Client: My target is a bacterial protein, probable cold shock protein A: MAKGTVKWFNAEKGFGFIEPEDGSADVFVHYSEINGDGFRYLEEDQVVEFEVGGGAKGTQALNVRVIR

My starting design is an antibody Fv: VH: EVQLVQSGAEVKKPGESLKISCKGSGYTLDNIMIGWVRQMPGKGLEWMGLIFPNFDETEYSPSFQGQVTISADKSITTAYLQWSSLKASDTAMYYCARNLNLSGLDDLSWGQGTLVTVSS VL: DIVMTQTPLSSPVTLGQPASISCRSSQSLQKKSGNRYLSWLQQRPGQPPRLLIYEASKRASGVPDRFSGSGAGTDFTLKISRVEAEDVGVYYCMQNYQSFVTFGGGTKVEIK

Here is the predicted structure of the unmutated complex.
């Protein structure tokens, strides 16, 4: 589990970037990886928990959850 | 080492189409975001937009939305900037740049530029 | 959205003397984390831009320590402690606070 802050998110296209708290490189996030019911989006400056995953498409955030 | 190599200079007439390229090279290119920047003669830098080829996601500056098309071919790590009908006002130097929109720009790199001249 | 205003437009400087360039943004470039999304680029005559400073004050790799950045919120400064002949060119501030980038209008540094 990693923590980070949403740098920006394009709600219309459903993607954005998370800035990890440990200072590592920004991580791509797709709306399909945002946990929750209904409309899935993030807002800049939200604090999130996530897993860092990889694959043929490159590094991305998985199981993203907004912390309250 | 990551390099961005752009296609050569172009001399075109108004109304012609054009597609210029920006090819990335280097072992670690699997998370590339490529942006395009215009510099009109004697003027400053203008951000046009970007593409994240791995996910085929694009963002355009409002000033350039509908004016150009940004695309990519992931299989050859190449991004493109394309006009369907050039105008004389499109005369400019065009740069591609890697990761301009990201935090921690310590791996930012720029292409050498492509000069596009549009004249009758 | 975010307008970047640079001053001065031109900075003629005697070799070995300091230069200072200001950049003001129309909104804060500092997120709640404290991170500052302001960078400085150098463009030498006939060359593409190169990164000098990112996150307001961090020097990019290979940039001499005579270049320094400072500032917070909406007001940022680039300083060259002792201008050398190779420092001639145009300097741009740049914000990458959100999904799009905007540049300042540029400051031409030249030797008088």
């Amino acid at each position: 589990m990693a923590k980070g802050t949403v740098k920006w998110f394009n709600a219309e296209k459903g993607f954005g970037f998370i800035e990890p708290e440990d200072g590592s490189a920004d991580v791509f996030v797709h709306y399909s990886e945002i946990n929750g019911d209904g409309f899935r989006y993030l807002e800049e400056d939200q604090v999130v928990e996530f897993e860092v995953g990889g694959g043929a498409k490159g590094t991305q955030a998985l199981n993203v959850r907004v912390i309250r | 080492e990551v390099q961005l190599v752009q296609s050569g200079a172009e001399v075109k007439k108004p109304g012609e189409s054009l597609k210029i390229s920006c090819k990335g090279s280097g072992y670690t290119l699997d998370n590339i975001m490529i942006g395009w920047v215009r510099q009109m003669p004697g003027k400053g830098l203008e951000w046009m937009g970007l593409i994240f080829p791995n996910f085929d996601e694009t963002e355009y500056s409002p000033s350039f939305q509908g004016q150009v098309t940004i695309s990519a071919d992931k299989s050859i790590t190449t991004a493109y900037l394309q006009w369907s009908s050039l105008k004389a006002s499109d005369t400019a130097m065009y740069y591609c740049a890697r990761n301009l929109n990201l935090s921690g720009l310590d791996d930012l790199s720029w292409g050498q530029g492509t000069l596009v001249t549009v004249s009758s | 959205d975010i307008v970047m205003t640079q001053t001065p437009l031109s900075s003629p400087v005697t070799l070995g003397q300091p230069a200072s360039i200001s950049c003001r943004s129309s909104q804060s470039l500092q997120k709640k984390s404290g991170n500052r999304y302001l960078s400085w680029l150098q463009q030498r005559p006939g060359q593409p831009p190169r990164l000098l400073i990112y996150e307001a004050s961090k020097r990019a790799s290979g940039v001499p320590d005579r270049f320094s950045g400072s500032g917070a919120g909406t007001d940022f400064t680039l300083k060259i402690s002792r201008v050398e002949a190779e420092d001639v060119g145009v300097y741009y501030c740049m914000q990458n606070y959100q999904s799009f980038v905007t540049f300042g209008g540029g400051t031409k540094v030249e030797i008088k």

How does it sit?

Consultant: Every structure and binding change here comes from computational prediction, not laboratory measurement. Numbering runs sequentially along each chain, and binder residues are marked VH or VL. The VH loops cover target Phe15, Phe17 and Phe28 and reach the loop around target Lys57. VL meets target Lys7, Trp8, Glu19, Glu44 and Asp45.

Client: VH Phe55 rests against target Phe28, Lys57 and Gln60. Would I regret ordering VH p.Phe55Leu?

Consultant: Not really; predicted binding is about the same. Leucine keeps target Phe28 and Lys57 and trades Gln60 for His30, so another sizeable hydrophobic group seems adequate. The start remains the current lead.

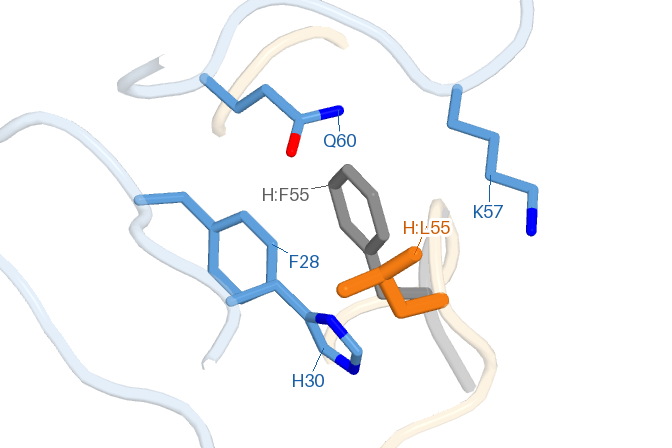
VH p.Phe55Leu near target Phe28, His30, Lys57 and Gln60, with the old side chain gray, the new one orange and target residues blue. Dashes in these pictures mark polar contacts in a single prediction; a bond that most other predictions lack is treated as absent in the text.

Client: VH Glu59 hydrogen-bonds to target Asn10 and touches Phe15. Weaker or stronger with VH p.Glu59Tyr?

Consultant: Neither, in the predictions. Tyrosine keeps both partners and adds target Trp8 and Lys13, but the broader contact brings no evident benefit.

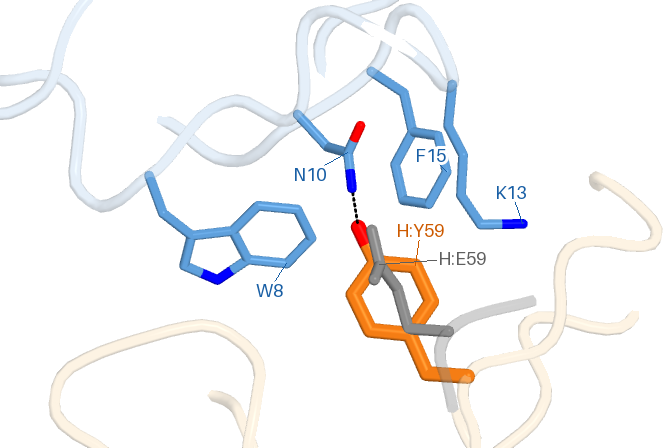
VH p.Glu59Tyr with target Trp8, Asn10, Lys13 and Phe15.

Client: VH Ser103 touches target Glu19 and hydrogen-bonds to Asp26. Claim: VH p.Ser103Lys beats the current lead. Agree or disagree?

Consultant: Disagree; computed binding is about equal. Lysine adds a salt bridge to target Asp26 and hydrogen bonds to the target backbone at Gly23 and Ser24. Immobilizing and desolvating a flexible, charged side chain may cancel those gains.

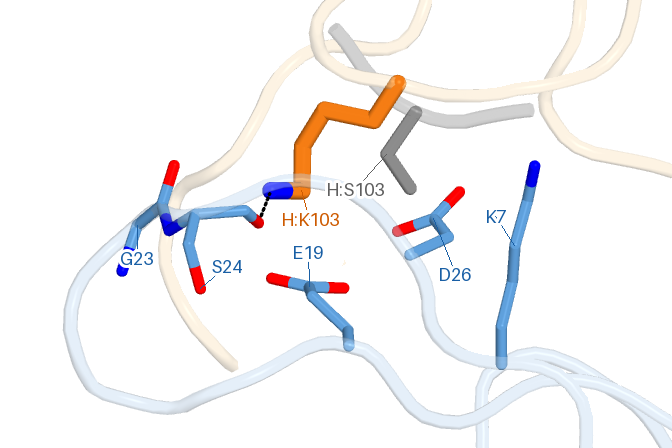
VH p.Ser103Lys with target Glu19, Gly23, Ser24 and Asp26.

Client: VL Tyr37 lies against target Lys7 and hydrogen-bonds to Glu19. Would I regret VL p.Tyr37Gln?

Consultant: Not really; expected binding holds steady. Glutamine hydrogen-bonds to target Lys7, while VL Ser33 picks up target Glu19, which may compensate for the missing tyrosine.

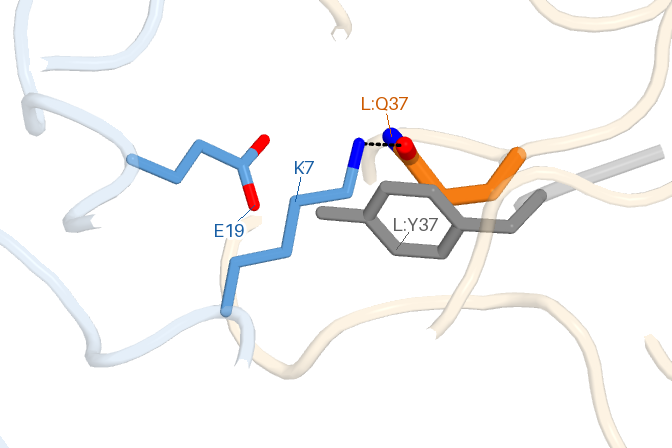
VL p.Tyr37Gln with target Lys7 and Glu19.

Client: VL Ser99 sits against target Trp8. Weaker or stronger with VL p.Ser99Gln?

Consultant: Stronger, by prediction, and this candidate becomes the current lead. Glutamine touches the same target tryptophan, so the contacts don't explain the gain.

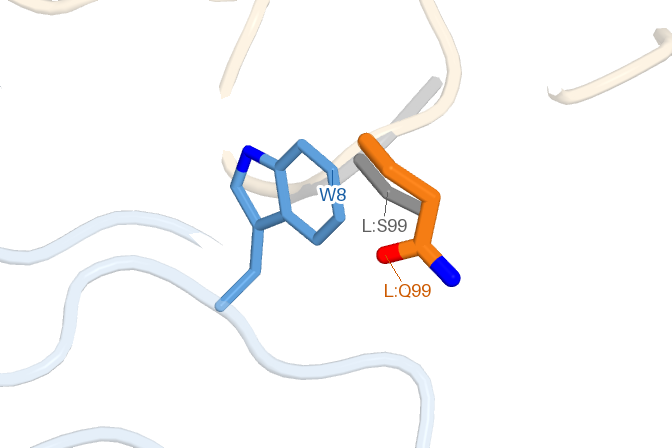
VL p.Ser99Gln with target Trp8.

Client: VL Lys32 grazes target Asp45. Suppose I claim VL p.Lys32Arg improves on the current lead?

Consultant: I'd disagree; modelled binding is level. Arginine also only brushes target Asp45, so this may be too marginal a spot for swapping positive residues to matter.

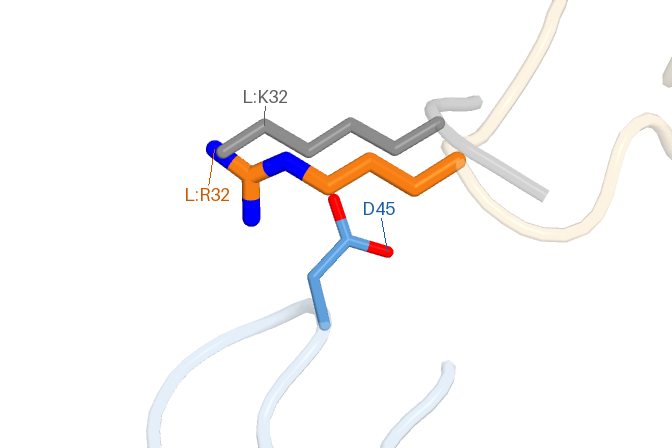
VL p.Lys32Arg with target Asp45.

Client: VL Asn35 hydrogen-bonds to target Glu19. Is VL p.Asn35Arg an order I'd regret?

Consultant: Not really; predicted binding is essentially unchanged. Arginine forms a salt bridge with target Glu19, but losses elsewhere, including the hydrogen bond from VH Thr58 to target Lys13, may offset it.

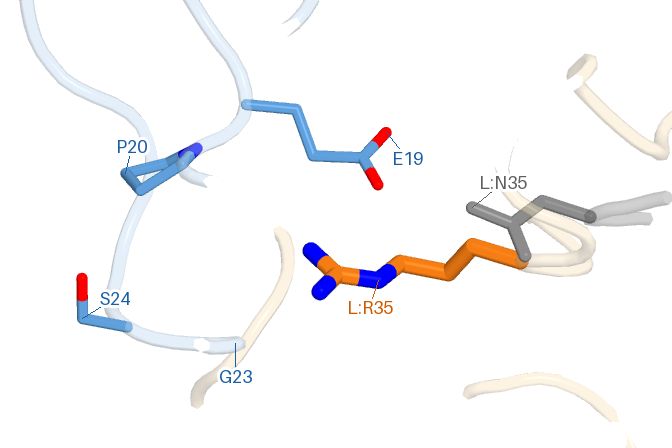
VL p.Asn35Arg with target Glu19, Pro20, Gly23 and Ser24.

Client: VH Asn54 touches target Lys57 and hydrogen-bonds to its backbone. Weaker or stronger with VH p.Asn54Asp?

Consultant: Neither, as modelled. Aspartate loses that bond and makes only glancing contact with target Lys57. Either the bond contributes little, or attraction between opposite charges perhaps makes up for it.

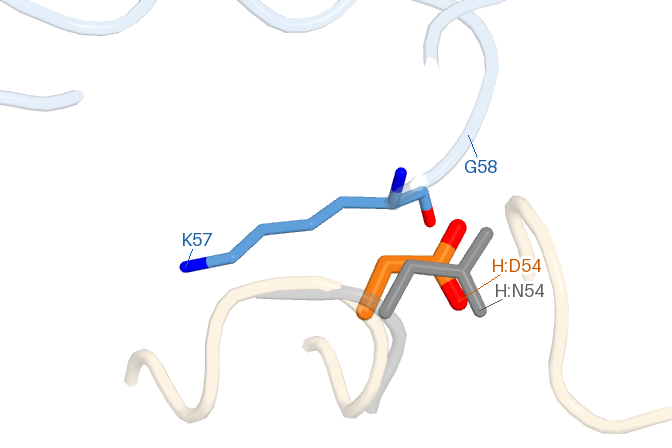
VH p.Asn54Asp with target Lys57 and Gly58.

Client: VH Glu57 leans on target Phe15 and Phe28. Claim: VH p.Glu57Leu outdoes the current lead. Agree?

Consultant: Disagree; expected binding is about equal. Leucine meets the same two rings, suggesting that the carbon portion of either side chain can do this job.

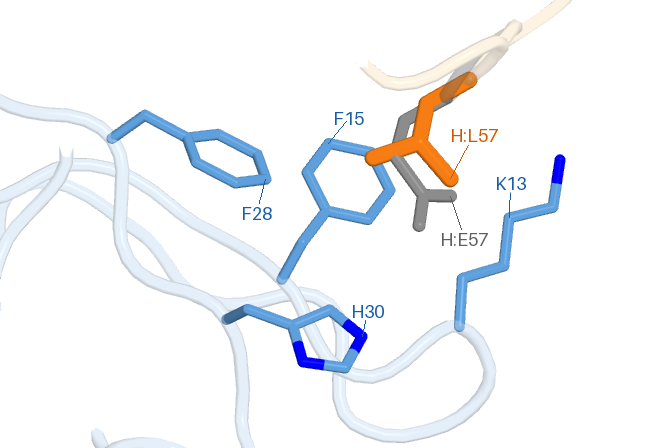
VH p.Glu57Leu with target Lys13, Phe15, Phe28 and His30.

Client: VH Phe52 contacts target Phe17 and Phe28. Would I regret ordering VH p.Phe52Val?

Consultant: No, it improves predicted binding and joins VL Gln99 in the current lead. Valine reaches both rings with less bulk. It may fit this aromatic surface more comfortably, though the contacts alone don't establish why.

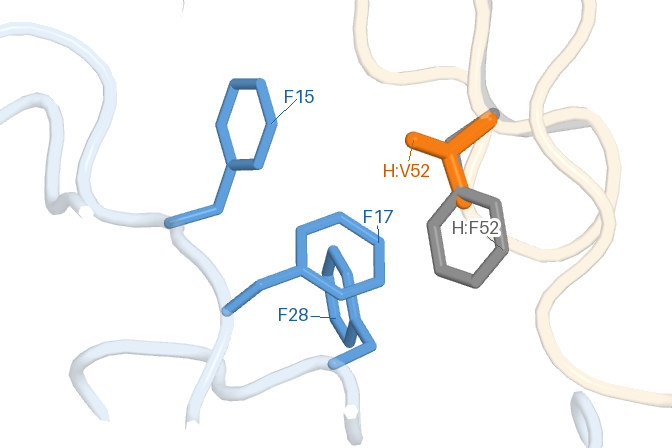
VH p.Phe52Val with target Phe15, Phe17 and Phe28.

Client: VH Phe55 still meets target Phe28, Lys57 and Gln60. Weaker or stronger with VH p.Phe55Trp?

Consultant: Neither, according to the predictions. Tryptophan keeps the same partners, so the larger ring apparently fits without adding anything useful.

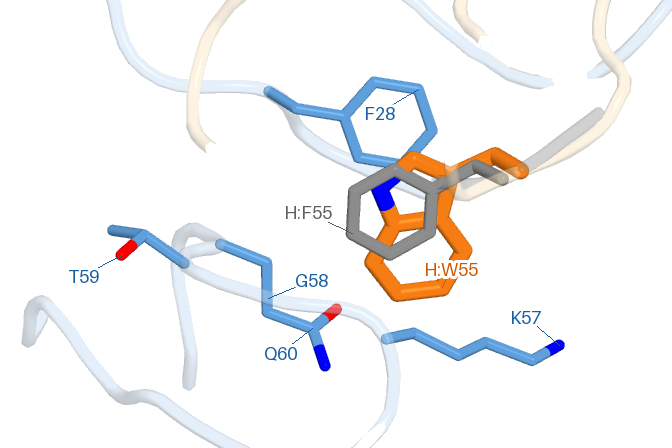
VH p.Phe55Trp with target Phe28, Lys57 and Gln60.

Client: VL Gln99 rests on target Trp8. Claim: reverting it with VL p.Gln99Ser beats the current lead. Agree or disagree?

Consultant: Disagree; computed binding is about equal, so glutamine stays. Serine still touches target Trp8. Glutamine's earlier advantage isn't apparent alongside VH Val52, so it may depend on the surrounding residues.

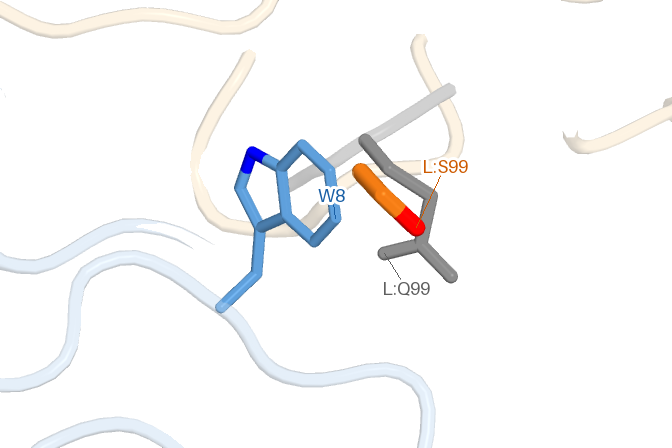
VL p.Gln99Ser with target Trp8.

Client: VL Tyr37 still touches target Lys7 and hydrogen-bonds to Glu19. Would I regret VL p.Tyr37Gly?

Consultant: Probably; predicted binding gets worse. Glycine makes no lasting contact, and VL Tyr97 loses its hold on target Glu44. Since glutamine is tolerated in the starting design, the need seems to be for a side chain that reaches target Lys7, aromatic or not.

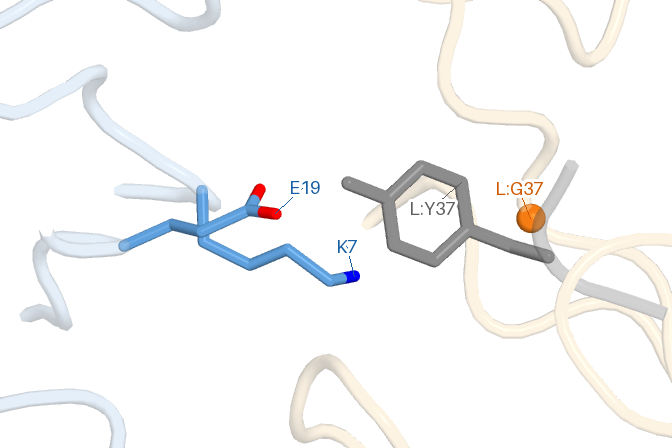
VL p.Tyr37Gly with target Lys7 and Glu19.

Client: VH Met33 touches target Phe17, and VL Gln99 touches target Trp8. Weaker or stronger with VH p.Met33Leu + VL p.Gln99Ser?

Consultant: Stronger, as computed, and both mutations enter the current lead. VH Leu33 only skims target Trp8 and Phe17, while VL Ser99 stays on that tryptophan. Elsewhere, VH Leu50 gains target Trp8 and Phe15, and VH Asn101 gains target Trp8. The reversion alone is neutral, which points to VH Leu33, at least in this pairing. It perhaps lets its neighbors settle onto the rings.

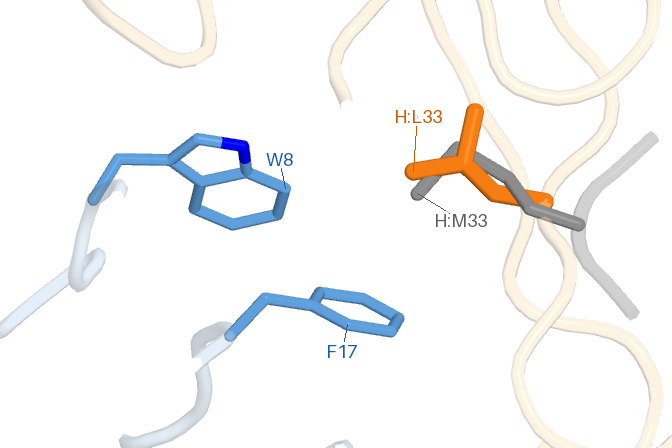
VH p.Met33Leu with target Trp8 and Phe17.

Client: Back to VH Phe55, against target Phe28, Lys57 and Gln60. Claim: VH p.Phe55Ser makes a better candidate. Agree?

Consultant: Disagree; it's predicted to bind far worse. Serine retains only target Phe28, and VH Asn54 loses its hydrogen bond to the backbone of target Lys57. A small polar group probably cannot span from the ring to that loop as phenylalanine, leucine and tryptophan do.

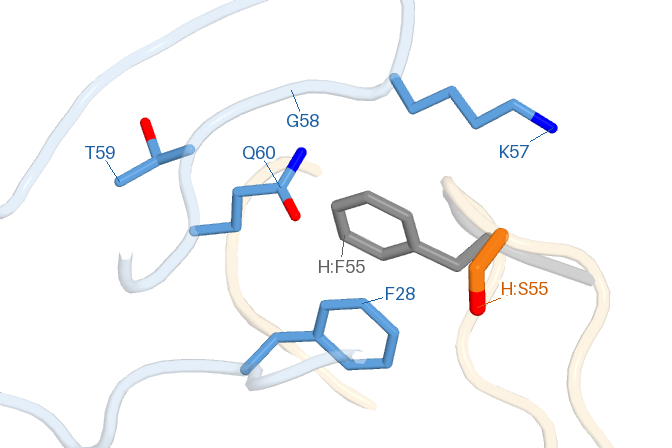
VH p.Phe55Ser with target Phe28, Lys57 and Gln60.

Client: VH Phe55 has those same partners, while VH Ser103 touches target Lys7 and Glu19 and hydrogen-bonds to Asp26. Would I regret VH p.Phe55Val + VH p.Ser103Asn?

Consultant: Probably; modelled binding falls sharply. Valine reaches only target Phe28. Asparagine hydrogen-bonds to target Glu19 and keeps the backbone bond to target Asp26, but loses the side-chain one. Valine's short reach resembles that of VH Ser55 and makes it a suspect, but neither mutation appears alone, so the blame can't be assigned.

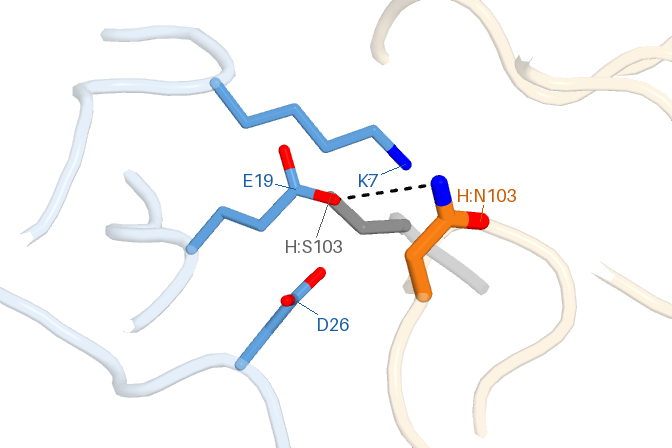
VH p.Ser103Asn with target Lys7, Glu19 and Asp26.

Client: VH Val52 now nestles against target Phe15, Phe17 and Phe28. Weaker or stronger with VH p.Val52Leu?

Consultant: Weaker, by prediction. Leucine touches the same rings, but VH Asp30 and VH Asn31 lose hydrogen bonds to the target backbone, and VH Leu50 loses target Phe15. Extra bulk may displace these neighbors, which would fit valine also outranking phenylalanine.

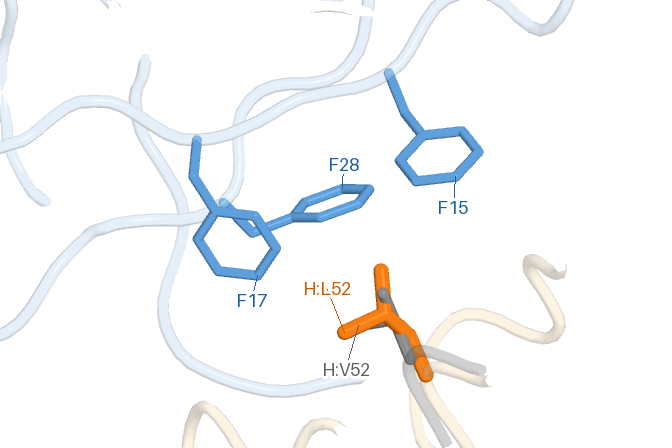
VH p.Val52Leu with target Phe15, Phe17 and Phe28.

Client: Which candidate comes out best overall?

Consultant: The one carrying VH p.Met33Leu + VH p.Phe52Val, with VL position 99 back at serine. Its predicted binding is far better than the start's, and its interface is modelled with confidence, though whether it really binds is unknown.

Its sequence is: VH: EVQLVQSGAEVKKPGESLKISCKGSGYTLDNILIGWVRQMPGKGLEWMGLIVPNFDETEYSPSFQGQVTISADKSITTAYLQWSSLKASDTAMYYCARNLNLSGLDDLSWGQGTLVTVSS VL: DIVMTQTPLSSPVTLGQPASISCRSSQSLQKKSGNRYLSWLQQRPGQPPRLLIYEASKRASGVPDRFSGSGAGTDFTLKISRVEAEDVGVYYCMQNYQSFVTFGGGTKVEIK

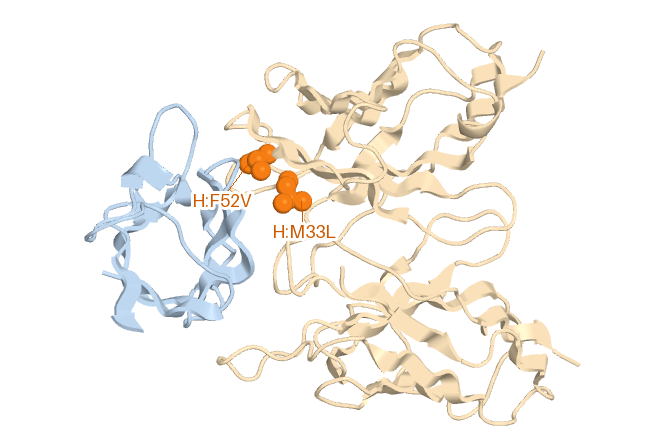
The whole final complex, with the target pale blue, the binder pale orange and side chains that differ from the start as orange spheres.

Client: So what does this target want from a binder?

Consultant: The predictions favor well-sized hydrophobic side chains over target Trp8, Phe15, Phe17 and Phe28. That means compact valine at VH 52, leucine at VH 33 alongside VH Leu50, and a residue at VH 55 long enough to bridge target Phe28 and Lys57, whether phenylalanine, leucine or tryptophan.

Around that core, they favor a side chain at VL 37 that reaches target Lys7, such as tyrosine or glutamine. The best candidate also keeps hydrogen bonds from VL Asn35 to target Glu19 and from VH Ser103 to target Asp26, but adding salt bridges there brings no predicted gain. Serine or glutamine can serve at VL 99.

The predictions argue against glycine at VL 37, bulkier replacements for valine at VH 52 and, above all, a small side chain at VH 55.